Student: The target is a bacterial cold shock domain-containing protein, or perhaps one domain of it. What is its site like?

Tutor: Its strands display aromatic side chains, bordered by charged residues. All effects on binding here are estimated from modeled structures, and none has been tested experimentally.

Student: Here is the target: MAEGTIKRLTDKGFGFIDTGRGEDMFFHMSNIEGARFEDLREGQRVSFEAGEGPKGPRAENVRPL

And here is the starting antibody Fv: VH: QVQLVQSGAEVKKPGSSVKVSCKASGDLRGIRTYSWVRQAPGQGLEWMGGILEDYGIPNYAPKFQDTVTITADKSTNTVYMEMRSLRSEDTAVYYCASTRLGTSLLGKLDPWGQGTLVTVSS VL: QSALTQPASVSGSPGQSITISCTGTSSFDITNKYVSWYQQHPGKAPKLMIFDDSKRPSGVSNRFSGSKSGNTASLTISGLQVEDEADYYCSSADDKTTIVVFGGGTKLTVL

Co-folded model of the target and the binder:
């Protein structure tokens, strides 16, 4: 379980989380829990799990805090 | 590093369609978009659209929304651009280019494919 | 018209410095966006020279530098060499819409 701040949101259903640790963490709307993508805002704190995709980690179980 | 290799040159008649391929190889880690950029003879670069490969999410410049379809085949690491209803002014070199998404999104196109000349003439 | 405005041509002599400007338009403001620069020799694919306004990819000479102030980005080439003669394009993207734009291009002639 990690925490970060939503840094960027696109109109295409994906965005990035600033983890404070180097590269921003990609997330897709299909991995959001307890909220809708359209209700998220840049600057919002979230919790997430670093999951493994075929091409490296991406955020899973992204939840507003 | 990533390499992009495109399909060969095409000669087409007005009203037909063309489908250009772009095969990616090398270190493909990360979340990537692939863009298609065209350049008519003696003209500048024109972004047509792109695709978020892992999720199959395309995005198009408004000018191309109705005539261009961009797709990806993850099993072969190949991206396609199909343009329909070709006209002579669509004669151009068509480039693919890749962006690894990160802090600087979308506008960092590196690497580029070698380009595919599409000639549209009757 | 291009979403970003560049001069059509710029010239300089070997050893001099030149600057190519790239200004956002009413349709695309670059003040709060990153700008990239591409070099294109005839018959070749574009090559990334600068990204994130001022960063150089590995293998790009430090004679190439980028900056941005307000709605105008600049590419500066110092110590001009004949091989720098090429077309140069600025580019930017809107993170929200995922749209990418290019400037109209600048032909650099080395006299």
């Amino acid at each position: 379980m990690a925490e970060g701040t939503i840094k960027r949101l696109t109109d295409k259903g994906f965005g990035f989380i600033d983890t404070g640790r180097g590269e921003d963490m990609f997330f897709h709307m299909s991995n959001i829990e307890g909220a809708r993508f359209e209700d998220l805002r840049e600057g919002q704190r979230v919790s997430f799990e670093a999951g493994e995709g075929p091409k490296g980690p991406r955020a899973e179980n992204v939840r507003p805090l | 590093q990533v390499q992009l290799v495109q399909s060969g040159a095409e000669v087409k008649k007005p009203g037909s369609s063309v489908k250009v391929s772009c095969k990616a190889s090398g270190d493909l880690r990360g979340i990537r978009t692939y863009s298609w950029v065209r350049q008519a003879p003696g003209q500048g670069l024109e972004w047509m659209g792109g695709i978020l490969e892992d999720y199959g999410i395309p995005n198009y410049a408004p000018k191309f929304q109705d005539t261009v379809t961009i797709t990806a085949d993850k099993s072969t690491n190949t991206v396609y651009m199909e343009m329909r209803s070709l006209r002579s002014e669509d004669t151009a070199v068509y480039y693919c280019a890749s962006t690894r998404l990160g802090t600087s999104l979308l506008g960092k196109l590196d690497p580029w494919g070698q380009g595919t000349l599409v000639t549209v003439s009757s | 018209q291009s979403a970003l405005t560049q001069p059509a041509s710029v010239s300089g002599s070997p050893g001099q410095s030149i600057t190519i400007s790239c200004t956002g338009t009413s349709s695309f403001d670059i003040t709060n966006k990153y700008v990239s620069w591409y070099q294109q020799h005839p018959g070749k694919a574009p090559k990334l020279m600068i990204f994130d306004d001022s960063k150089r990819p590995s293998g790009v000479s430090n004679r190439f530098s980028g900056s941005k102030s307000g709605n105008t980005a600049s590419l500066t080439i110092s110590g001009l060499q004949v091989e720098d003669e090429a077309d140069y394009y600025c580019s930017s993207a809107d993170d929200k819409t995922t749209i990418v734009v290019f400037g109209g291009g600048t032909k650099l002639t080395v006299l």

Tutor: H: and L: mark the binder's heavy and light chains, and target residues have no prefix. Numbering is sequential along each chain. Each trial starts from the baseline, the best design so far.

Student: What would you anticipate from tyrosine in place of H:Arg100 and aspartate in place of H:Leu101?

Tutor: A predicted decline, so the baseline stays. H:Arg100 grazes Glu23 and H:Leu101 rests on Phe16. A charge may suit that ring poorly, but the variant has no reliable pose to explain the result.

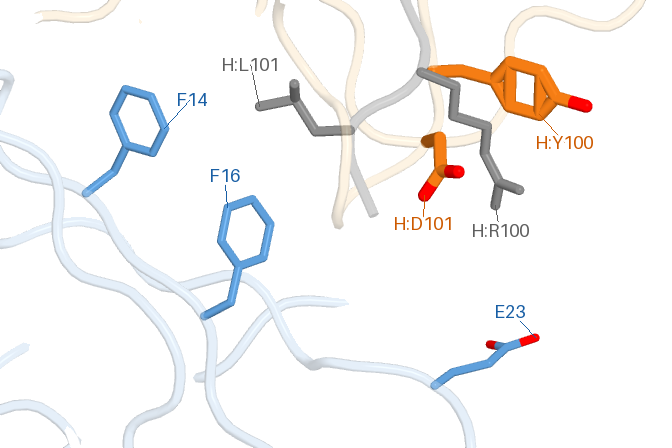
Aspartate in place of H:Leu101 and tyrosine in place of H:Arg100, with old side chains gray, new ones orange, and target Phe14, Phe16 and Glu23 blue. Each close-up shows one of several predicted models, with close polar atoms joined by dashes; the discussion ignores those that don't recur across predictions.

Student: With tyrosine in place of H:Arg29, would the binder lose grip?

Tutor: No, its modeled grip tightens, and this becomes the baseline. Arginine only brushes Lys55, whereas tyrosine lies against Lys55, Gly56 and Pro57. The ring probably covers this loop while removing a positive charge beside the lysine. L:Asp95 also gains packing against Arg8.

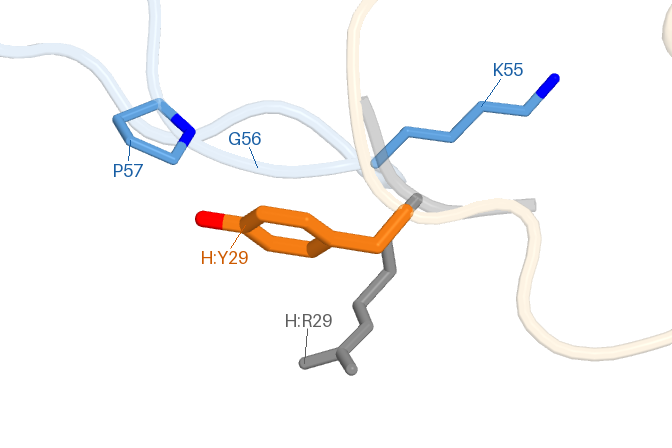
Tyrosine in place of H:Arg29, with Lys55, Gly56 and Pro57.

Student: Does tyrosine in place of H:Pro58, with tryptophan in place of H:Leu101, compromise recognition?

Tutor: Yes, predicted recognition suffers greatly, and both are discarded. Proline hardly reaches Lys12, and leucine meets Phe16. The larger rings may crowd the interface, though their placement is too uncertain to tell.

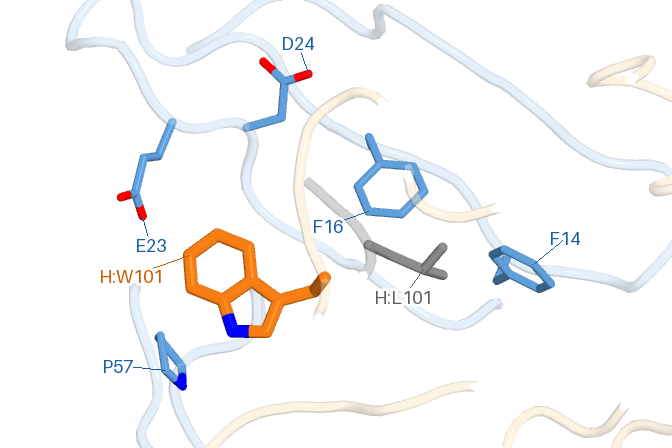
Tryptophan in place of H:Leu101, with Phe14, Phe16 and Glu23.

Student: What would you expect from aspartate in place of L:Tyr34?

Tutor: Essentially no predicted change, so tyrosine stays. It only skims Arg8, and aspartate finds no stable contact, suggesting a peripheral position. Elsewhere, H:Asn77 gains a hydrogen bond to Lys55.

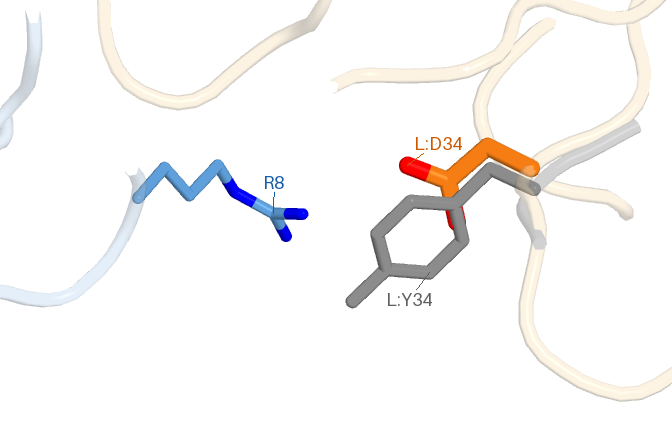
Aspartate in place of L:Tyr34, with Arg8.

Student: Would arginine in place of both H:Tyr29 and L:Lys96 loosen the grip?

Tutor: Yes, the computed grip loosens, and neither is kept. L:Arg96 preserves lysine's backbone hydrogen bond, packing and salt bridge with Asp11. H:Arg29 gives up tyrosine's packing from Lys55 to Pro57, the likelier cause.

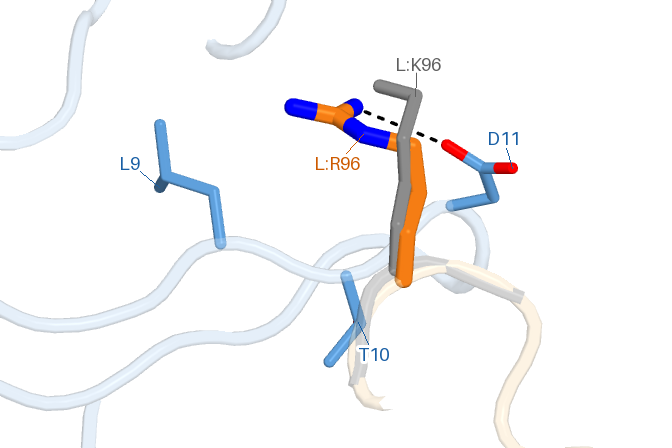
Arginine in place of L:Lys96, with Leu9, Thr10 and Asp11.

Student: Does asparagine in place of both H:Leu101 and H:Thr103 compromise recognition?

Tutor: Yes, severely in the prediction, so the baseline stands. H:Asn101 still meets Phe16, and H:Asn103 hydrogen-bonds to Lys7, where threonine only grazes Lys7 and Asp24. Burying a polar amide against phenylalanine may be costly, but neither replacement is isolated.

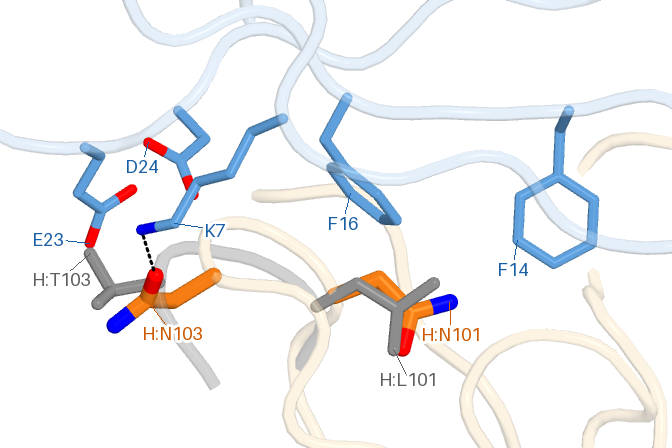
Asparagine in place of H:Leu101 and H:Thr103, with Lys7, Phe16 and Asp24.

Student: What do you anticipate from phenylalanine in place of H:Leu101 alone?

Tutor: A decline in predicted binding, so leucine remains. Phenylalanine reaches Phe14 and Phe26 as well as Phe16, so the contacts don't explain the loss. Leucine's smaller, branched shape may fit better.

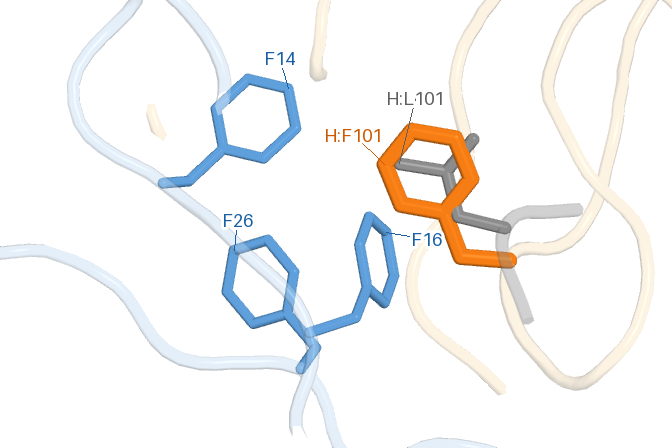
Phenylalanine in place of H:Leu101, with Phe14, Phe16 and Phe26.

Student: Would asparagine in place of H:Leu105 and valine in place of L:Thr98 cost grip?

Tutor: No, the modeled grip tightens, and both join the baseline. Asparagine surrenders leucine's packing against Arg8 and Phe16, merely brushing Arg8, while the less polar valine keeps Thr10 and adds Lys12. H:Gly102 gains a backbone hydrogen bond with Asp24, and H:Thr103 settles against Erg-free Glu23, so the heavy-chain loop may be reseating. Either replacement could be responsible.

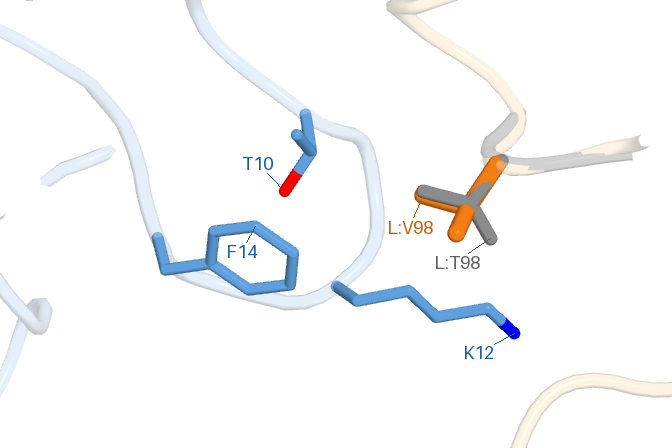
Valine in place of L:Thr98, with Thr10, Lys12 and Phe14.

Student: Does lysine in place of H:Tyr55, with asparagine in place of H:Ser104, impair recognition?

Tutor: Yes, predicted recognition falls sharply, and both are dropped. Lysine retains His28 but loses tyrosine's contact with Phe26 and hydrogen bond to Arg58, which may repel it. Either residue at H:104 just skims Arg8. The H:Asp54 salt bridge to Lys55 and the recent Asp24 and Glu23 contacts also vanish, although H:Thr103 gains a backbone hydrogen bond to Arg8.

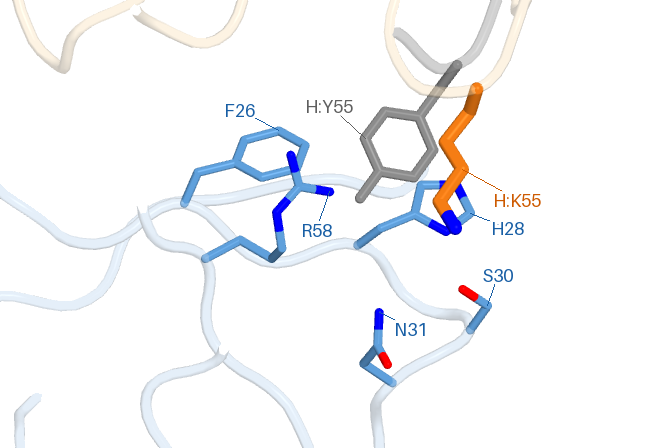
Lysine in place of H:Tyr55, with Phe26, His28 and Arg58.

Student: What would arginine in place of H:Gly102 and alanine in place of H:Thr103 bring?

Tutor: A predicted improvement, and both are carried forward. Arginine trades glycine's backbone bond with Asp24 for a salt bridge with Glu23. Alanine leaves threonine's Glu23 contact, nestles against Lys7, Phe16 and Asp24, and makes a backbone hydrogen bond to Arg8. Charge pairing and a closer fit may both help.

Around them, H:Leu101 moves from Phe16 to Phe14, H:Leu106 takes up Phe16, and L:Val98 reaches Phe14. H:Leu52 loses its packing against Phe26, as does L:Lys96 against Asp11.

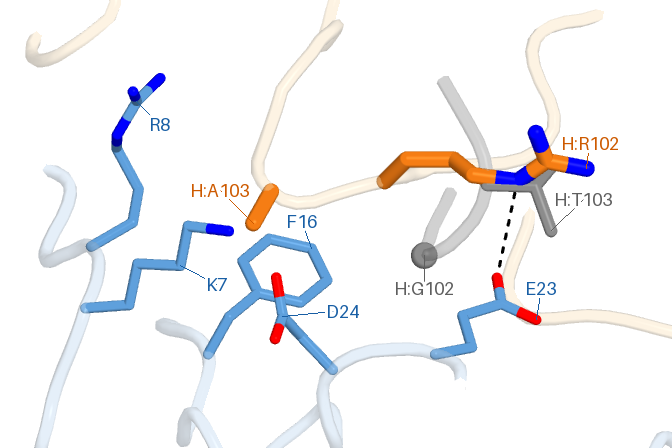
Arginine in place of H:Gly102 and alanine in place of H:Thr103, with Lys7, Arg8, Phe16, Glu23 and Asp24, and the old binder overlaid on the new pose.

Student: Would threonine in place of H:Pro58 and leucine in place of L:Asp95 weaken the grip?

Tutor: No, the expected grip is about the same, and neither is adopted. Threonine adds a backbone hydrogen bond to Lys12 where proline has no lasting contact, and leucine lies against Arg8 as aspartate does. Packing gains elsewhere may be offset as H:Ala103 loses its Arg8 bond and H:Leu106 leaves Phe16.

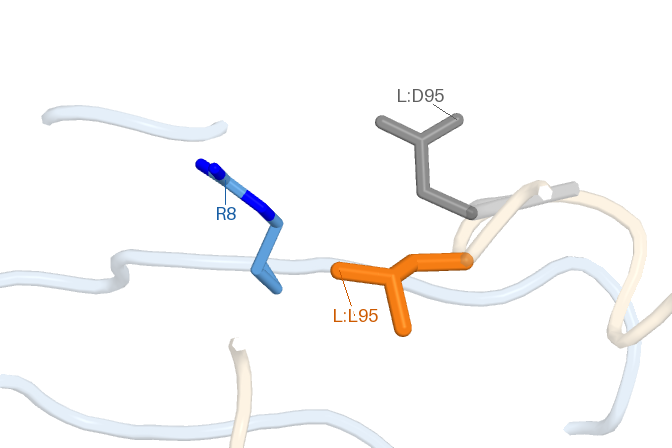
Leucine in place of L:Asp95, with Arg8.

Student: Does serine in place of H:Tyr29, with glutamine in place of L:Val98, compromise recognition?

Tutor: Yes, computed recognition is far poorer, so the baseline holds. Glutamine keeps valine's contacts with Thr10 and Phe14, but little serine scarcely reaches Lys55 and loses Gly56 and Pro57. That loss probably outweighs the packing gained elsewhere.

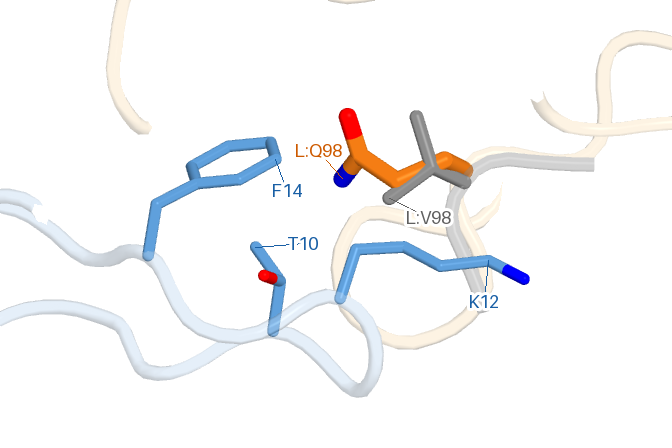
Glutamine in place of L:Val98, with Thr10, Lys12 and Phe14.

Student: What would you anticipate from glutamate in place of H:Asp54?

Tutor: Essentially no change in modeled binding, so aspartate stays. It bridges to Lys55 and Arg58, while the longer glutamate pairs only with Arg58. This Lys55 bridge therefore seems dispensable.

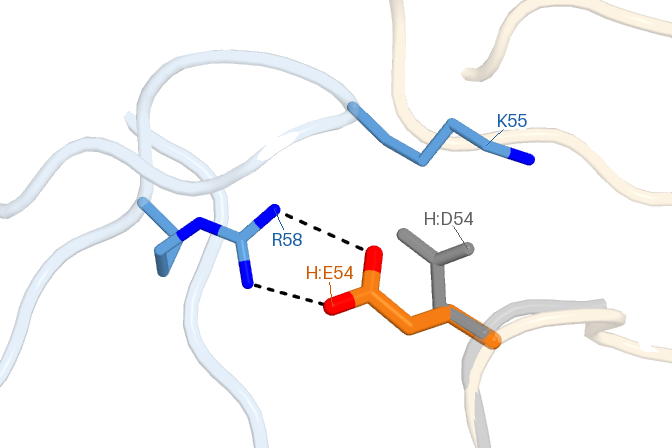
Glutamate in place of H:Asp54, with Lys55 and Arg58.

Student: Would threonine in place of H:Asn59 and glutamine in place of L:Val98 loosen the grip?

Tutor: No, the predicted grip holds about level, and the baseline is unchanged. Threonine still touches Lys12 without asparagine's hydrogen bond, glutamine again keeps Thr10 and Phe14, and nearby packing shifts. Glutamine seems tolerated, which points further toward H:Ser29 in the earlier decline.

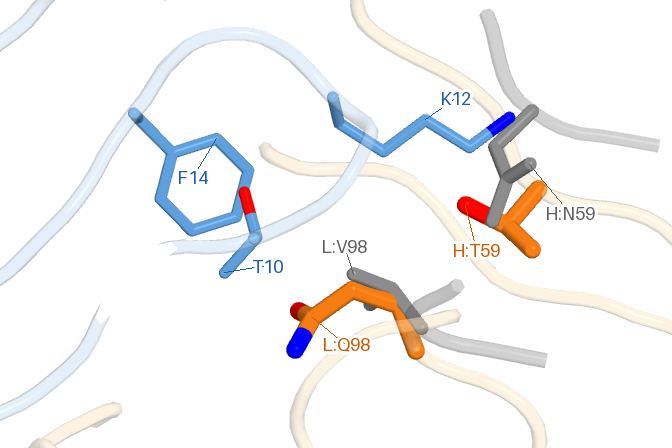
Threonine in place of H:Asn59 and glutamine in place of L:Val98, with Thr10, Lys12 and Phe14.

Student: Does glutamate in place of H:Asp54, with arginine in place of L:Lys96, impair recognition?

Tutor: No, modeled recognition is essentially unaffected, and neither is retained. Glutamate again drops Lys55. Arginine keeps the backbone bond with Asp11 and adds packing and a salt bridge there, without evident benefit.

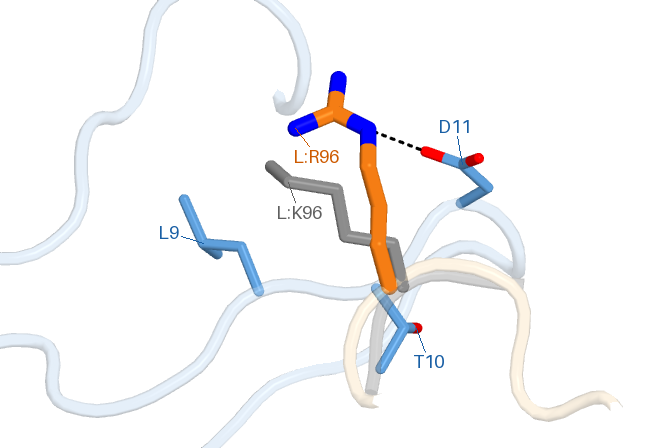
Arginine in place of L:Lys96, with Leu9, Thr10 and Asp11.

Student: What do you expect from leucine in place of L:Asp95 alone?

Tutor: Essentially no predicted change, so aspartate remains. Both rest against Arg8, suggesting that the negative charge is optional. L:Lys96 also gains packing and a salt bridge with Asp11.

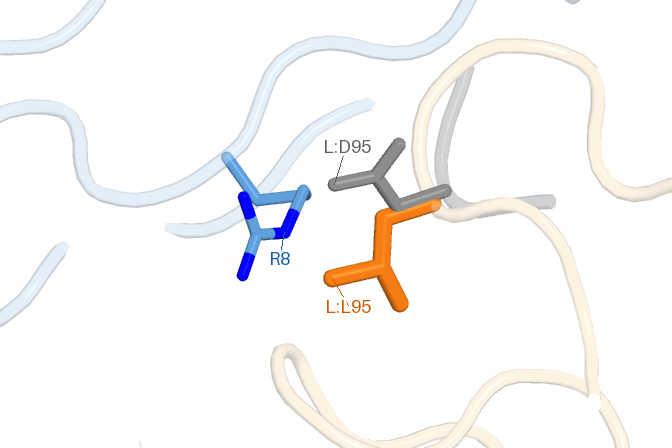
Leucine in place of L:Asp95, with Arg8.

Student: Which design is best overall?

Tutor: The one carrying H:Tyr29, H:Arg102, H:Ala103, H:Asn105 and L:Val98. Its predicted binding is far better than the starting design's, with moderate confidence in the interface.

Its sequence is: VH: QVQLVQSGAEVKKPGSSVKVSCKASGDLYGIRTYSWVRQAPGQGLEWMGGILEDYGIPNYAPKFQDTVTITADKSTNTVYMEMRSLRSEDTAVYYCASTRLRASNLGKLDPWGQGTLVTVSS VL: QSALTQPASVSGSPGQSITISCTGTSSFDITNKYVSWYQQHPGKAPKLMIFDDSKRPSGVSNRFSGSKSGNTASLTISGLQVEDEADYYCSSADDKTVIVVFGGGTKLTVL

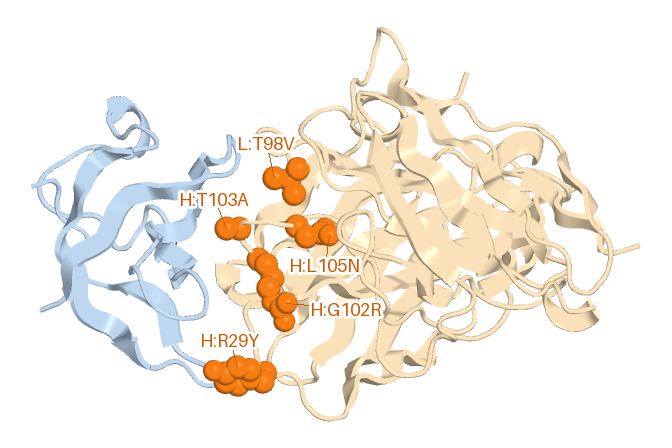
The final complex, with the target pale blue, the binder pale orange, and side chains that differ from the start as orange spheres.

Student: What does this target want from a binder?

Tutor: The predictions most clearly favor tyrosine at H:29, covering Lys55 to Pro57. They also favor keeping leucine at H:101 among the phenylalanines and, on evidence from a paired change, tyrosine at H:55 against Phe26, His28 and Arg58. H:Ile31, H:Leu52 and H:Leu106 complete that nonpolar surface, though no trial varies them.

Two combinations are favored as pairs: arginine at H:102 facing Glu23 with a small alanine at H:103, and asparagine at H:105 with valine at L:98. Either acidic residue serves at H:54, and L:34 and L:95 appear tolerant.

The predictions argue against arginine or serine at H:29, aromatic or polar residues at H:101, and lysine at H:55, although most of those come with a second replacement. Extra contacts alone do not ensure better predicted binding.